A minibinder against a Gag-pol polyprotein

The surface covered by this binder lay on the Gag-pol polyprotein of Lithospermum erythrorhizon, across two helical stretches and an adjoining strand, where aliphatic side chains sat among lysines. The binder was a helical protein of 89 residues. Every structure and binding outcome here was predicted, with no affinity measurements behind them.

The target sequence: MGGDKPKMVLLNANNYAIWKTKMMDRLYVKQLAKPIEKKGVKPTEFTQDWNELDRRCLVYIRDYIDFGIIHHLENEETAYGCWTKLEGLYERKIAAHKVGLVRQLSKLRYLDDQPITEHLN

The starting binder: SIYETVESLFDIMEEFAEKLGNERLSKLVKNLRSQFRQGESLDADQLEEALDYLIKASYSSEELARLYQRFYEVMERFSEEMEEEAEAQ

Predicted structure:
Amino acid sequence: MGGDKPKMVLLNANNYAIWKTKMMDRLYVKQLAKPIEKKGVKPTEFTQDWNELDRRCLVYIRDYIDFGIIHHLENEETAYGCWTKLEGLYERKIAAHKVGLVRQLSKLRYLDDQPITEHLN
Amino acid sequence: SIYETVESLFDIMEEFAEKLGNERLSKLVKNLRSQFRQGESLDADQLEEALDYLIKASYSSEELARLYQRFYEVMERFSEEMEEEAEAQ
Repeated sequence: MGGDKPKMVLLNANNYAIWKTKMMDRLYVKQLAKPIEKKGVKPTEFTQDWNELDRRCLVYIRDYIDFGIIHHLENEETAYGCWTKLEGLYERKIAAHKVGLVRQLSKLRYLDDQPITEHLN
Repeated sequence: SIYETVESLFDIMEEFAEKLGNERLSKLVKNLRSQFRQGESLDADQLEEALDYLIKASYSSEELARLYQRFYEVMERFSEEMEEEAEAQ
């Protein structure tokens, strides 16, 4: 495992922001970041094997995804495809939690006969 | 309690404002907490704006990402407590 200190975290339900930041740093250090930075589009000046680089990036990313999540990614054949799929899943989750929190805080008045609402006055 | 959990959410939001030096976020948190403590309806637009600041900040550093993870855990606890309270009725 590269990077004895600090150790890379596995992506799970609660750590996407941390995982994304650390994964981008590691991809940069490993010189695997180009498929993500270029949004899956091979640069004209790139003379090495793009498909090999993309596959190495994809495999690296997948190694740090928890087993419970990996099945969502089984059909993603490019690193950027995998990356954007993860972004979509977790950004929708974050947005849903935002909406949920707004609704739940509004419900505190709905529970007026609860001791909490009386204490809030 | 649910009250304590909500105060914890505001405490973490305030910590974000302090770490970012974000005066707008600090003001939003102050207004929302005051509304909460007075039993008023929280301003949904101000709450959404505050949450957007937190989410955006969580991608800017590991420190802020960890702070957001704490916020998320408290949000989940709040949801659980709200669900438990509804079932008790």

Initially, binder helices 3 and 4 ran along the target helix bearing Lys98, Leu101 and Leu105, and reached across to target Ala17 and Ile18. Each mutant was made from the parent sequence, meaning the best binder up to that point.

The first mutant had leucine in place of Glu62, aspartate in place of Glu76, and tryptophan in place of both Tyr72 and Phe78. Computed binding fell sharply. These helix 4 positions had supplied a salt bridge to target Lys22, a hydrogen bond to Lys93 and packing against Leu101 and Leu105. Tryptophan may have been too bulky, but no reliable complex emerged to show it.

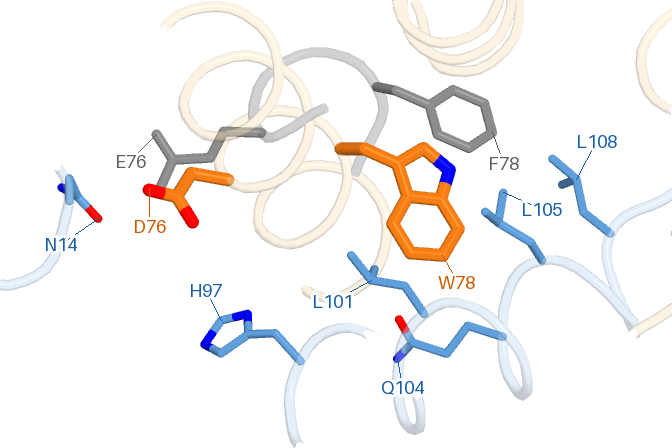
Tryptophan in place of Phe78 and aspartate in place of Glu76 near target His97 and Leu101, with old side chains gray, new ones orange and target residues blue. Each close-up shows one of several predicted models, with close polar atoms joined by dashes; the text counts only contacts that most of the models share.

Next came glutamate in place of Lys27, serine in place of Glu48, and leucine in place of both Arg66 and Tyr72. Predicted binding held level, and the parent sequence stayed. The binder shifted, Ser48 replaced a salt bridge to target Lys98 with a hydrogen bond, and Leu72 gave up the tyrosine's hold on target Asn14 and Lys93. Neither original interaction seemed indispensable.

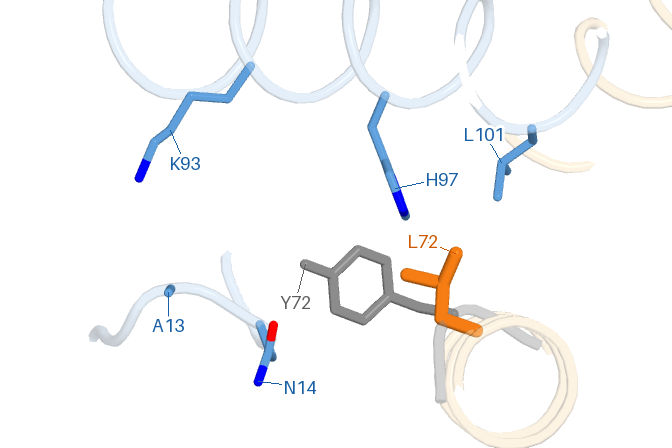
Leucine in place of Tyr72, near target Asn14, Lys93 and His97.

With arginine in place of Tyr3, alanine in place of both Ser26 and Met75, and proline in place of Ala44, the binder was predicted to bind better. On helix 1, Tyr3 had only grazed target Ile116, whereas Arg3 lay against target Tyr110 and hydrogen-bonded to the backbone of Asp113. The smaller Ala75 still met target Leu101. The binder also resettled, bringing its Leu9 onto target Leu105 and its Phe36 onto target Tyr110. Either arginine's reach or the new seating could have helped, and all four edits were carried forward.

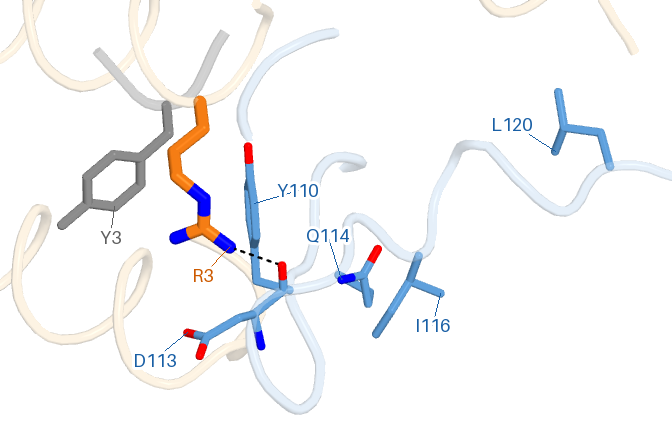
Arginine in place of Tyr3, near target Tyr110 and Asp113.

The following mutant put tyrosine in place of Asp52, lysine in place of Tyr59, aspartate in place of Phe78 and asparagine in place of Ser79. It was predicted to bind far worse and could not be placed with confidence. Asp52 had paired with target Lys98, while Phe78 had covered target Leu101, Leu105 and Leu108, a greasy patch probably ill suited to a carboxylate.

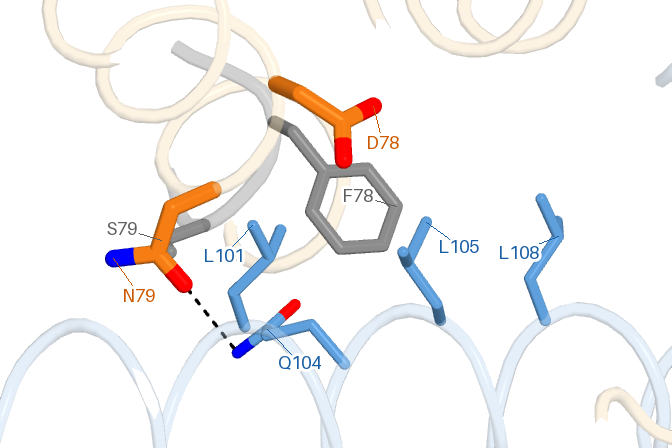
Aspartate in place of Phe78 and asparagine in place of Ser79, near target Gln104 and Leu105.

Proline in place of Glu40 and arginine in place of Glu85 left computed binding about where it was, and neither was kept. Pro40 skimmed the target around Arg109, and position 85 exchanged a glancing contact with target Glu118 for equally faint ones with His119 and Leu120.

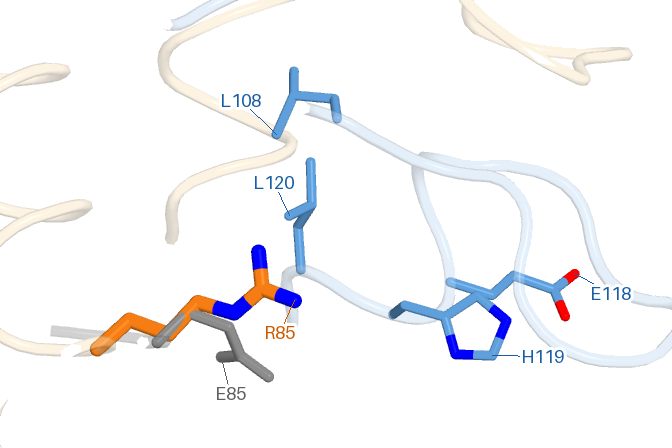
Arginine in place of Glu85, near target Glu118, His119 and Leu120.

Then came valine in place of Leu9, aspartate in place of Glu48, leucine in place of Tyr72 and lysine in place of Ala75. Computed binding went down steeply. Asp48 preserved the salt bridge to target Lys98, but binder positions 6 and 9 both lost target Leu105, and Lys75 brought a charged side chain against target Leu101. Thinner hydrophobic packing and an awkwardly placed charge were both plausible causes.

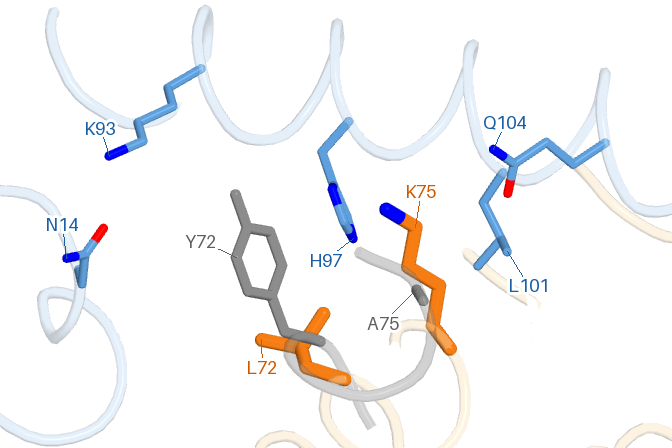
Lysine in place of Ala75 and leucine in place of Tyr72, near target His97 and Leu101.

A mutant with phenylalanine in place of Tyr59 and leucine in place of Glu62 was predicted to bind better. At the end of helix 3, Tyr59 had touched target Tyr16 and Ala17; without its hydroxyl, the ring also reached Lys20 and Ile94. Leu62 rested against target Lys22 where glutamate had formed a salt bridge. Lysine's long hydrocarbon stem can accept nonpolar neighbors, which may explain the gain. Both edits entered the parent sequence.

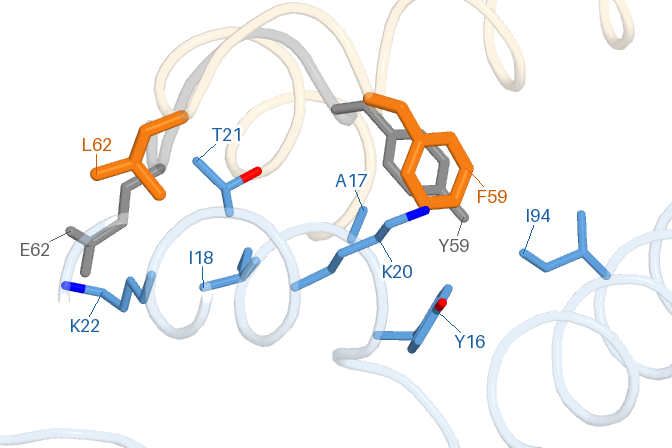
Phenylalanine in place of Tyr59 and leucine in place of Glu62, near target Tyr16, Lys20, Lys22 and Ile94.

Alanine in place of Gln35, glutamate in place of Ser41, and serine in place of both Glu48 and Ala75 made no real difference to predicted binding, and were dropped. Glu41 gained a salt bridge to target Arg109 while Ser48 surrendered one to target Lys98. Likewise, Ser75 hydrogen-bonded to target His97 as binder Glu76 let go of it, so gains and losses may have cancelled.

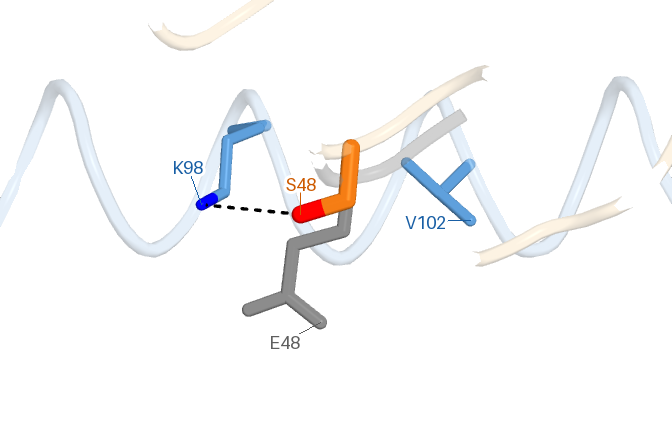
Serine in place of Glu48, near target Lys98 and Val102.

The next edits were glycine in place of Ser41, glutamate in place of Gln46, alanine in place of Ser58 and glutamine in place of Arg66. Computed binding went up, and this became the parent sequence. Gln66 kept the contact with target Ile18 while removing a positive charge near target Lys22, plausibly easing repulsion. Binder Tyr72 also gained a hydrogen bond to target Asn14. Gly41 and Ala58 only brushed the target and Glu46 made no lasting contact, though their contributions could not be separated out.

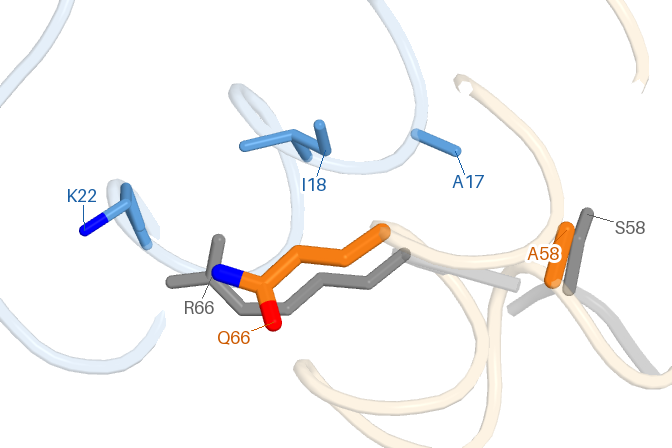
Glutamine in place of Arg66 and alanine in place of Ser58, near target Ala17, Ile18 and Lys22.

With glutamate in place of Gly41, valine in place of Leu54, glutamine in place of Tyr72 and asparagine in place of Glu76, predicted binding was essentially unchanged, so the parent sequence stood. Glu41 leaned on target Arg109, while helix 4 lost its hydrogen bonds to target Asn14 and His97. Those bonds were apparently expendable in this combination.

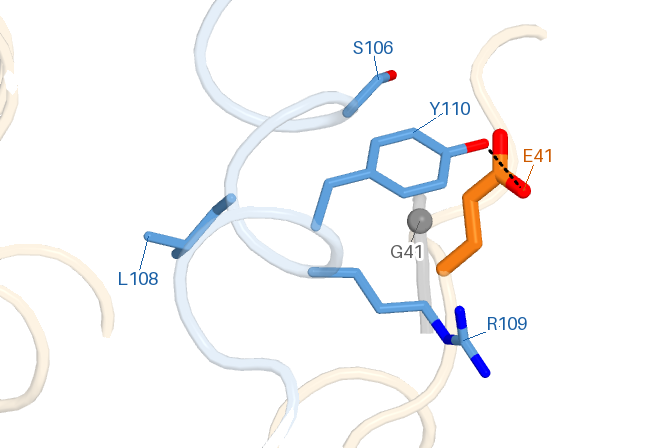
Glutamate in place of Gly41, near target Ser106 and Arg109.

Serine in place of Glu48, paired with isoleucine in place of Tyr53, was predicted to bind about as well as the parent sequence and was not adopted. Position 53 stayed clear of the interface. Ser48 again hydrogen-bonded to target Lys98, suggesting that a neutral partner sufficed while binder Asp52 supplied a negative charge.

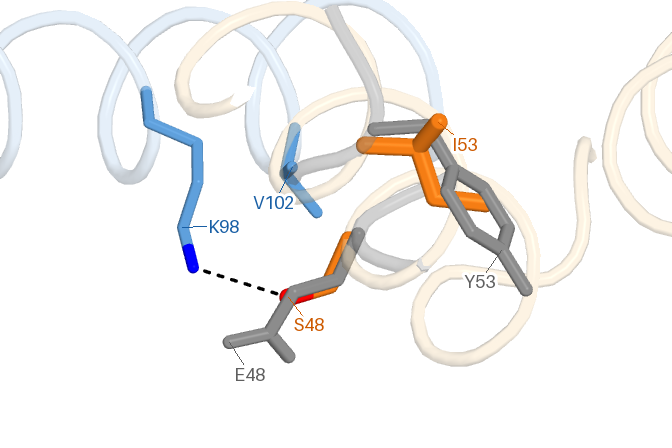
Serine in place of Glu48 and isoleucine in place of Tyr53, with target Lys98 and Val102.

Another mutant carried leucine in place of both Arg3 and Tyr72, and histidine in place of both Gln69 and Phe78. Computed binding went down. Leu3 could not keep arginine's salt bridge to target Asp113, and the hydrogen bonds to target Asn14 disappeared. His78 gained a hydrogen bond to target Gln104 but left Leu101 and Leu105, probably a poor exchange on so nonpolar a surface.

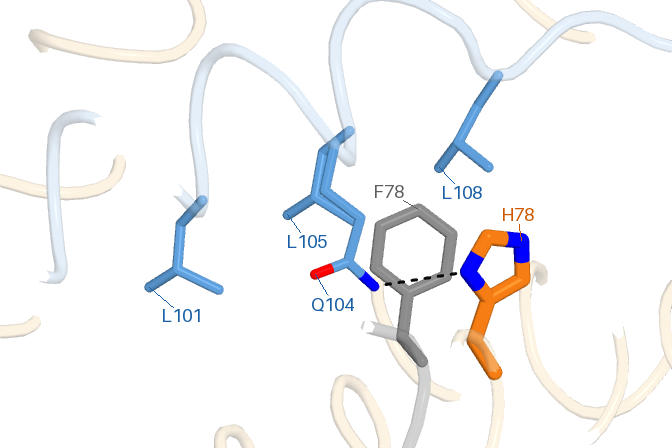
Histidine in place of Phe78, near target Leu101, Gln104, Leu105 and Leu108.

Phenylalanine in place of Ser61 and glutamate in place of Gln69 sent computed binding far down. Phe61 found no stable partner, where serine had grazed target Thr21. Glu69 still touched target Ile18, but the hydrogen bond to the backbone of target Asn14 vanished, as did binder Tyr72's bond to that residue. Glutamate lacks glutamine's hydrogen-bond donor and is costlier to shield from water, a possible explanation, although Phe61 may also have mattered.

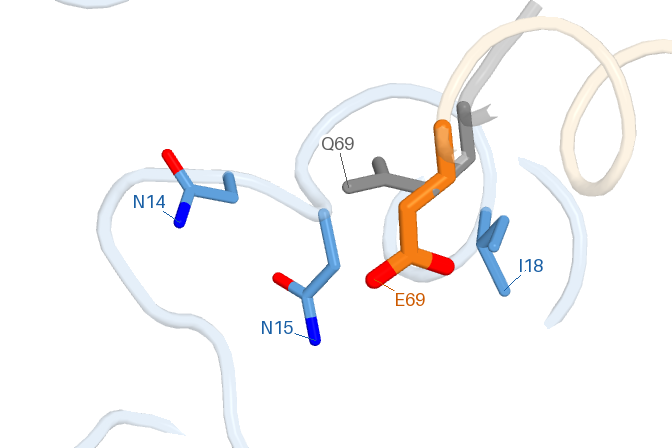
Glutamate in place of Gln69, near target Asn14, Asn15 and Ile18.

With tyrosine in place of both Leu47 and Leu51, isoleucine in place of Ala58 and threonine in place of Ser79, the binder was predicted to bind worse. The helix 3 tyrosines hydrogen-bonded to the target's Lys98 backbone and His97, but abandoned the leucines' contacts with target Leu105 and Leu101. Thr79 also lost serine's bond to target Gln104. New polar contacts again seemed not to repay lost packing.

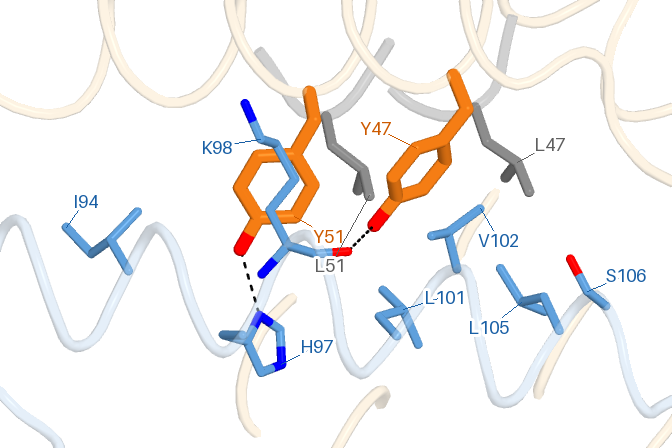
Tyrosine in place of Leu47 and Leu51, near target His97, Lys98, Leu101 and Leu105.

Methionine in place of Gly39, tyrosine in place of Phe59, glutamine in place of Ala75 and valine in place of Gln89 came next. Predicted binding dropped a long way. The binder moved, position 59 lost its niche by target Tyr16, position 75 left target Leu101, and helix 1 loosened its hold. Earlier parent sequences had accommodated Tyr59, so the hydroxyl alone was an unlikely cause.

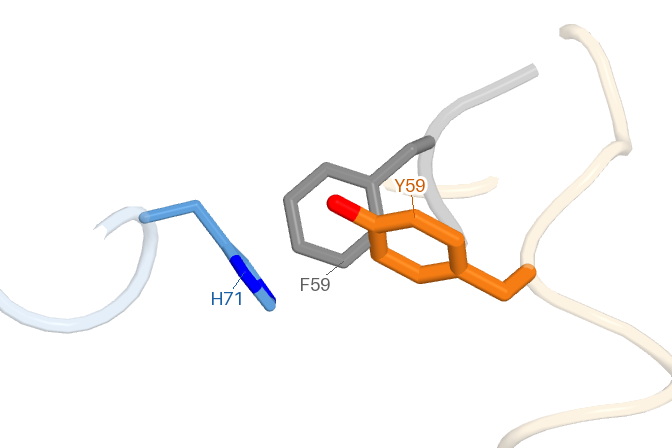
Tyrosine in place of Phe59, with target His71 drawn and the old binder overlaid on the new pose.

A further mutant had methionine in place of Leu47, lysine in place of Leu51, histidine in place of Gln69 and arginine in place of Ser79. It was predicted to bind much worse, with no dependable bound arrangement. Leu51 had lain against target Lys98 and Leu101, where lysine would presumably face both a like charge and a nonpolar neighbor.

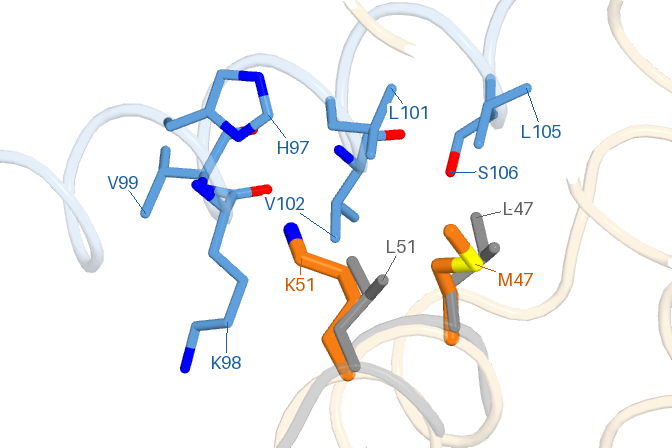
Lysine in place of Leu51 and methionine in place of Leu47, overlaid on the parent's pose near target Lys98, Leu101 and Leu105.

Glutamine in place of both Arg3 and Phe59, asparagine in place of Glu48 and isoleucine in place of Leu51 lowered computed binding. Neither glutamine held the target, releasing its Tyr110 and Asp113 at one end and the Tyr16 patch at the other. In between, Asn48 traded target Lys98 for Val102, and Ile51 fell short of target Leu101. Any of these losses could have contributed.

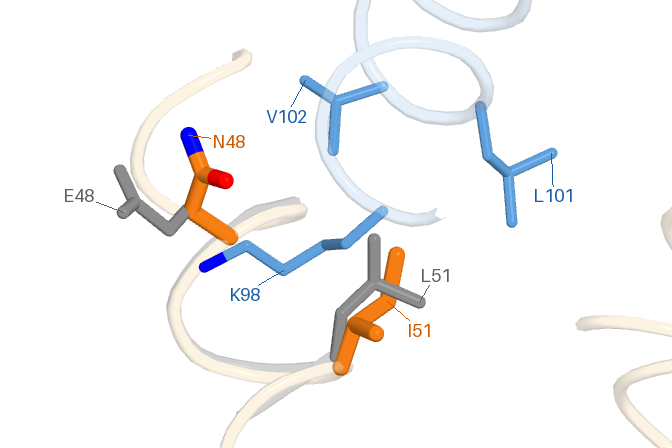
Isoleucine in place of Leu51 and asparagine in place of Glu48, near target Lys98, Leu101 and Val102.

The best design overall was therefore the ninth mutant, predicted to bind far better than the start and confidently modelled at its interface. It had accumulated Arg3, Ala26, Gly41, Pro44, Glu46, Ala58, Phe59, Leu62, Gln66 and Ala75.

Its sequence: SIRETVESLFDIMEEFAEKLGNERLAKLVKNLRSQFRQGEGLDPDELEEALDYLIKAAFSSLELAQLYQRFYEVAERFSEEMEEEAEAQ

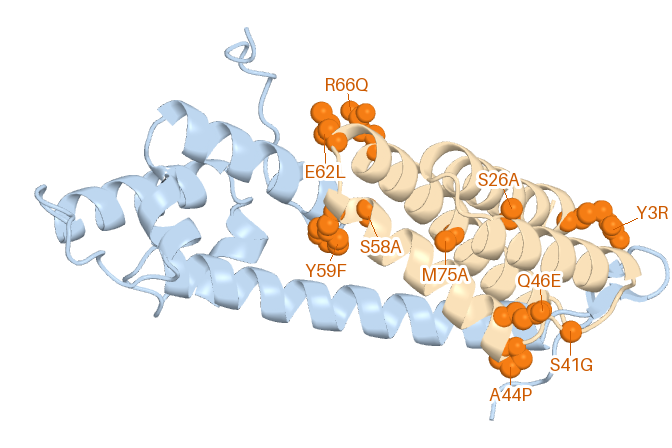
The final complex, with the target pale blue, the binder pale orange and side chains differing from the start as orange spheres.

The predictions favored a nonpolar center over target Leu101, Val102, Leu105 and Leu108, supplied by binder Leu9, Leu47, Leu51 and Phe78, with a small residue sufficing at 75. At one end they favored binder Arg3 against target Tyr110 and Asp113. At the other they favored binder Phe59 by target Tyr16 and Ile94, uncharged Leu62 and Gln66 near target Lys22, and Gln69's amide at the backbone of target Asn14. Binder Asp52 paired with target Lys98, while positions 48 and 72 tolerated some substitution.

The things to avoid, judging from edits that always came in groups, were charged or more polar side chains in that center, tyrosines in place of the helix 3 leucines, and an acid at binder position 69. Extra hydrogen bonds did not improve predicted binding when they came at the expense of covering the target's leucines.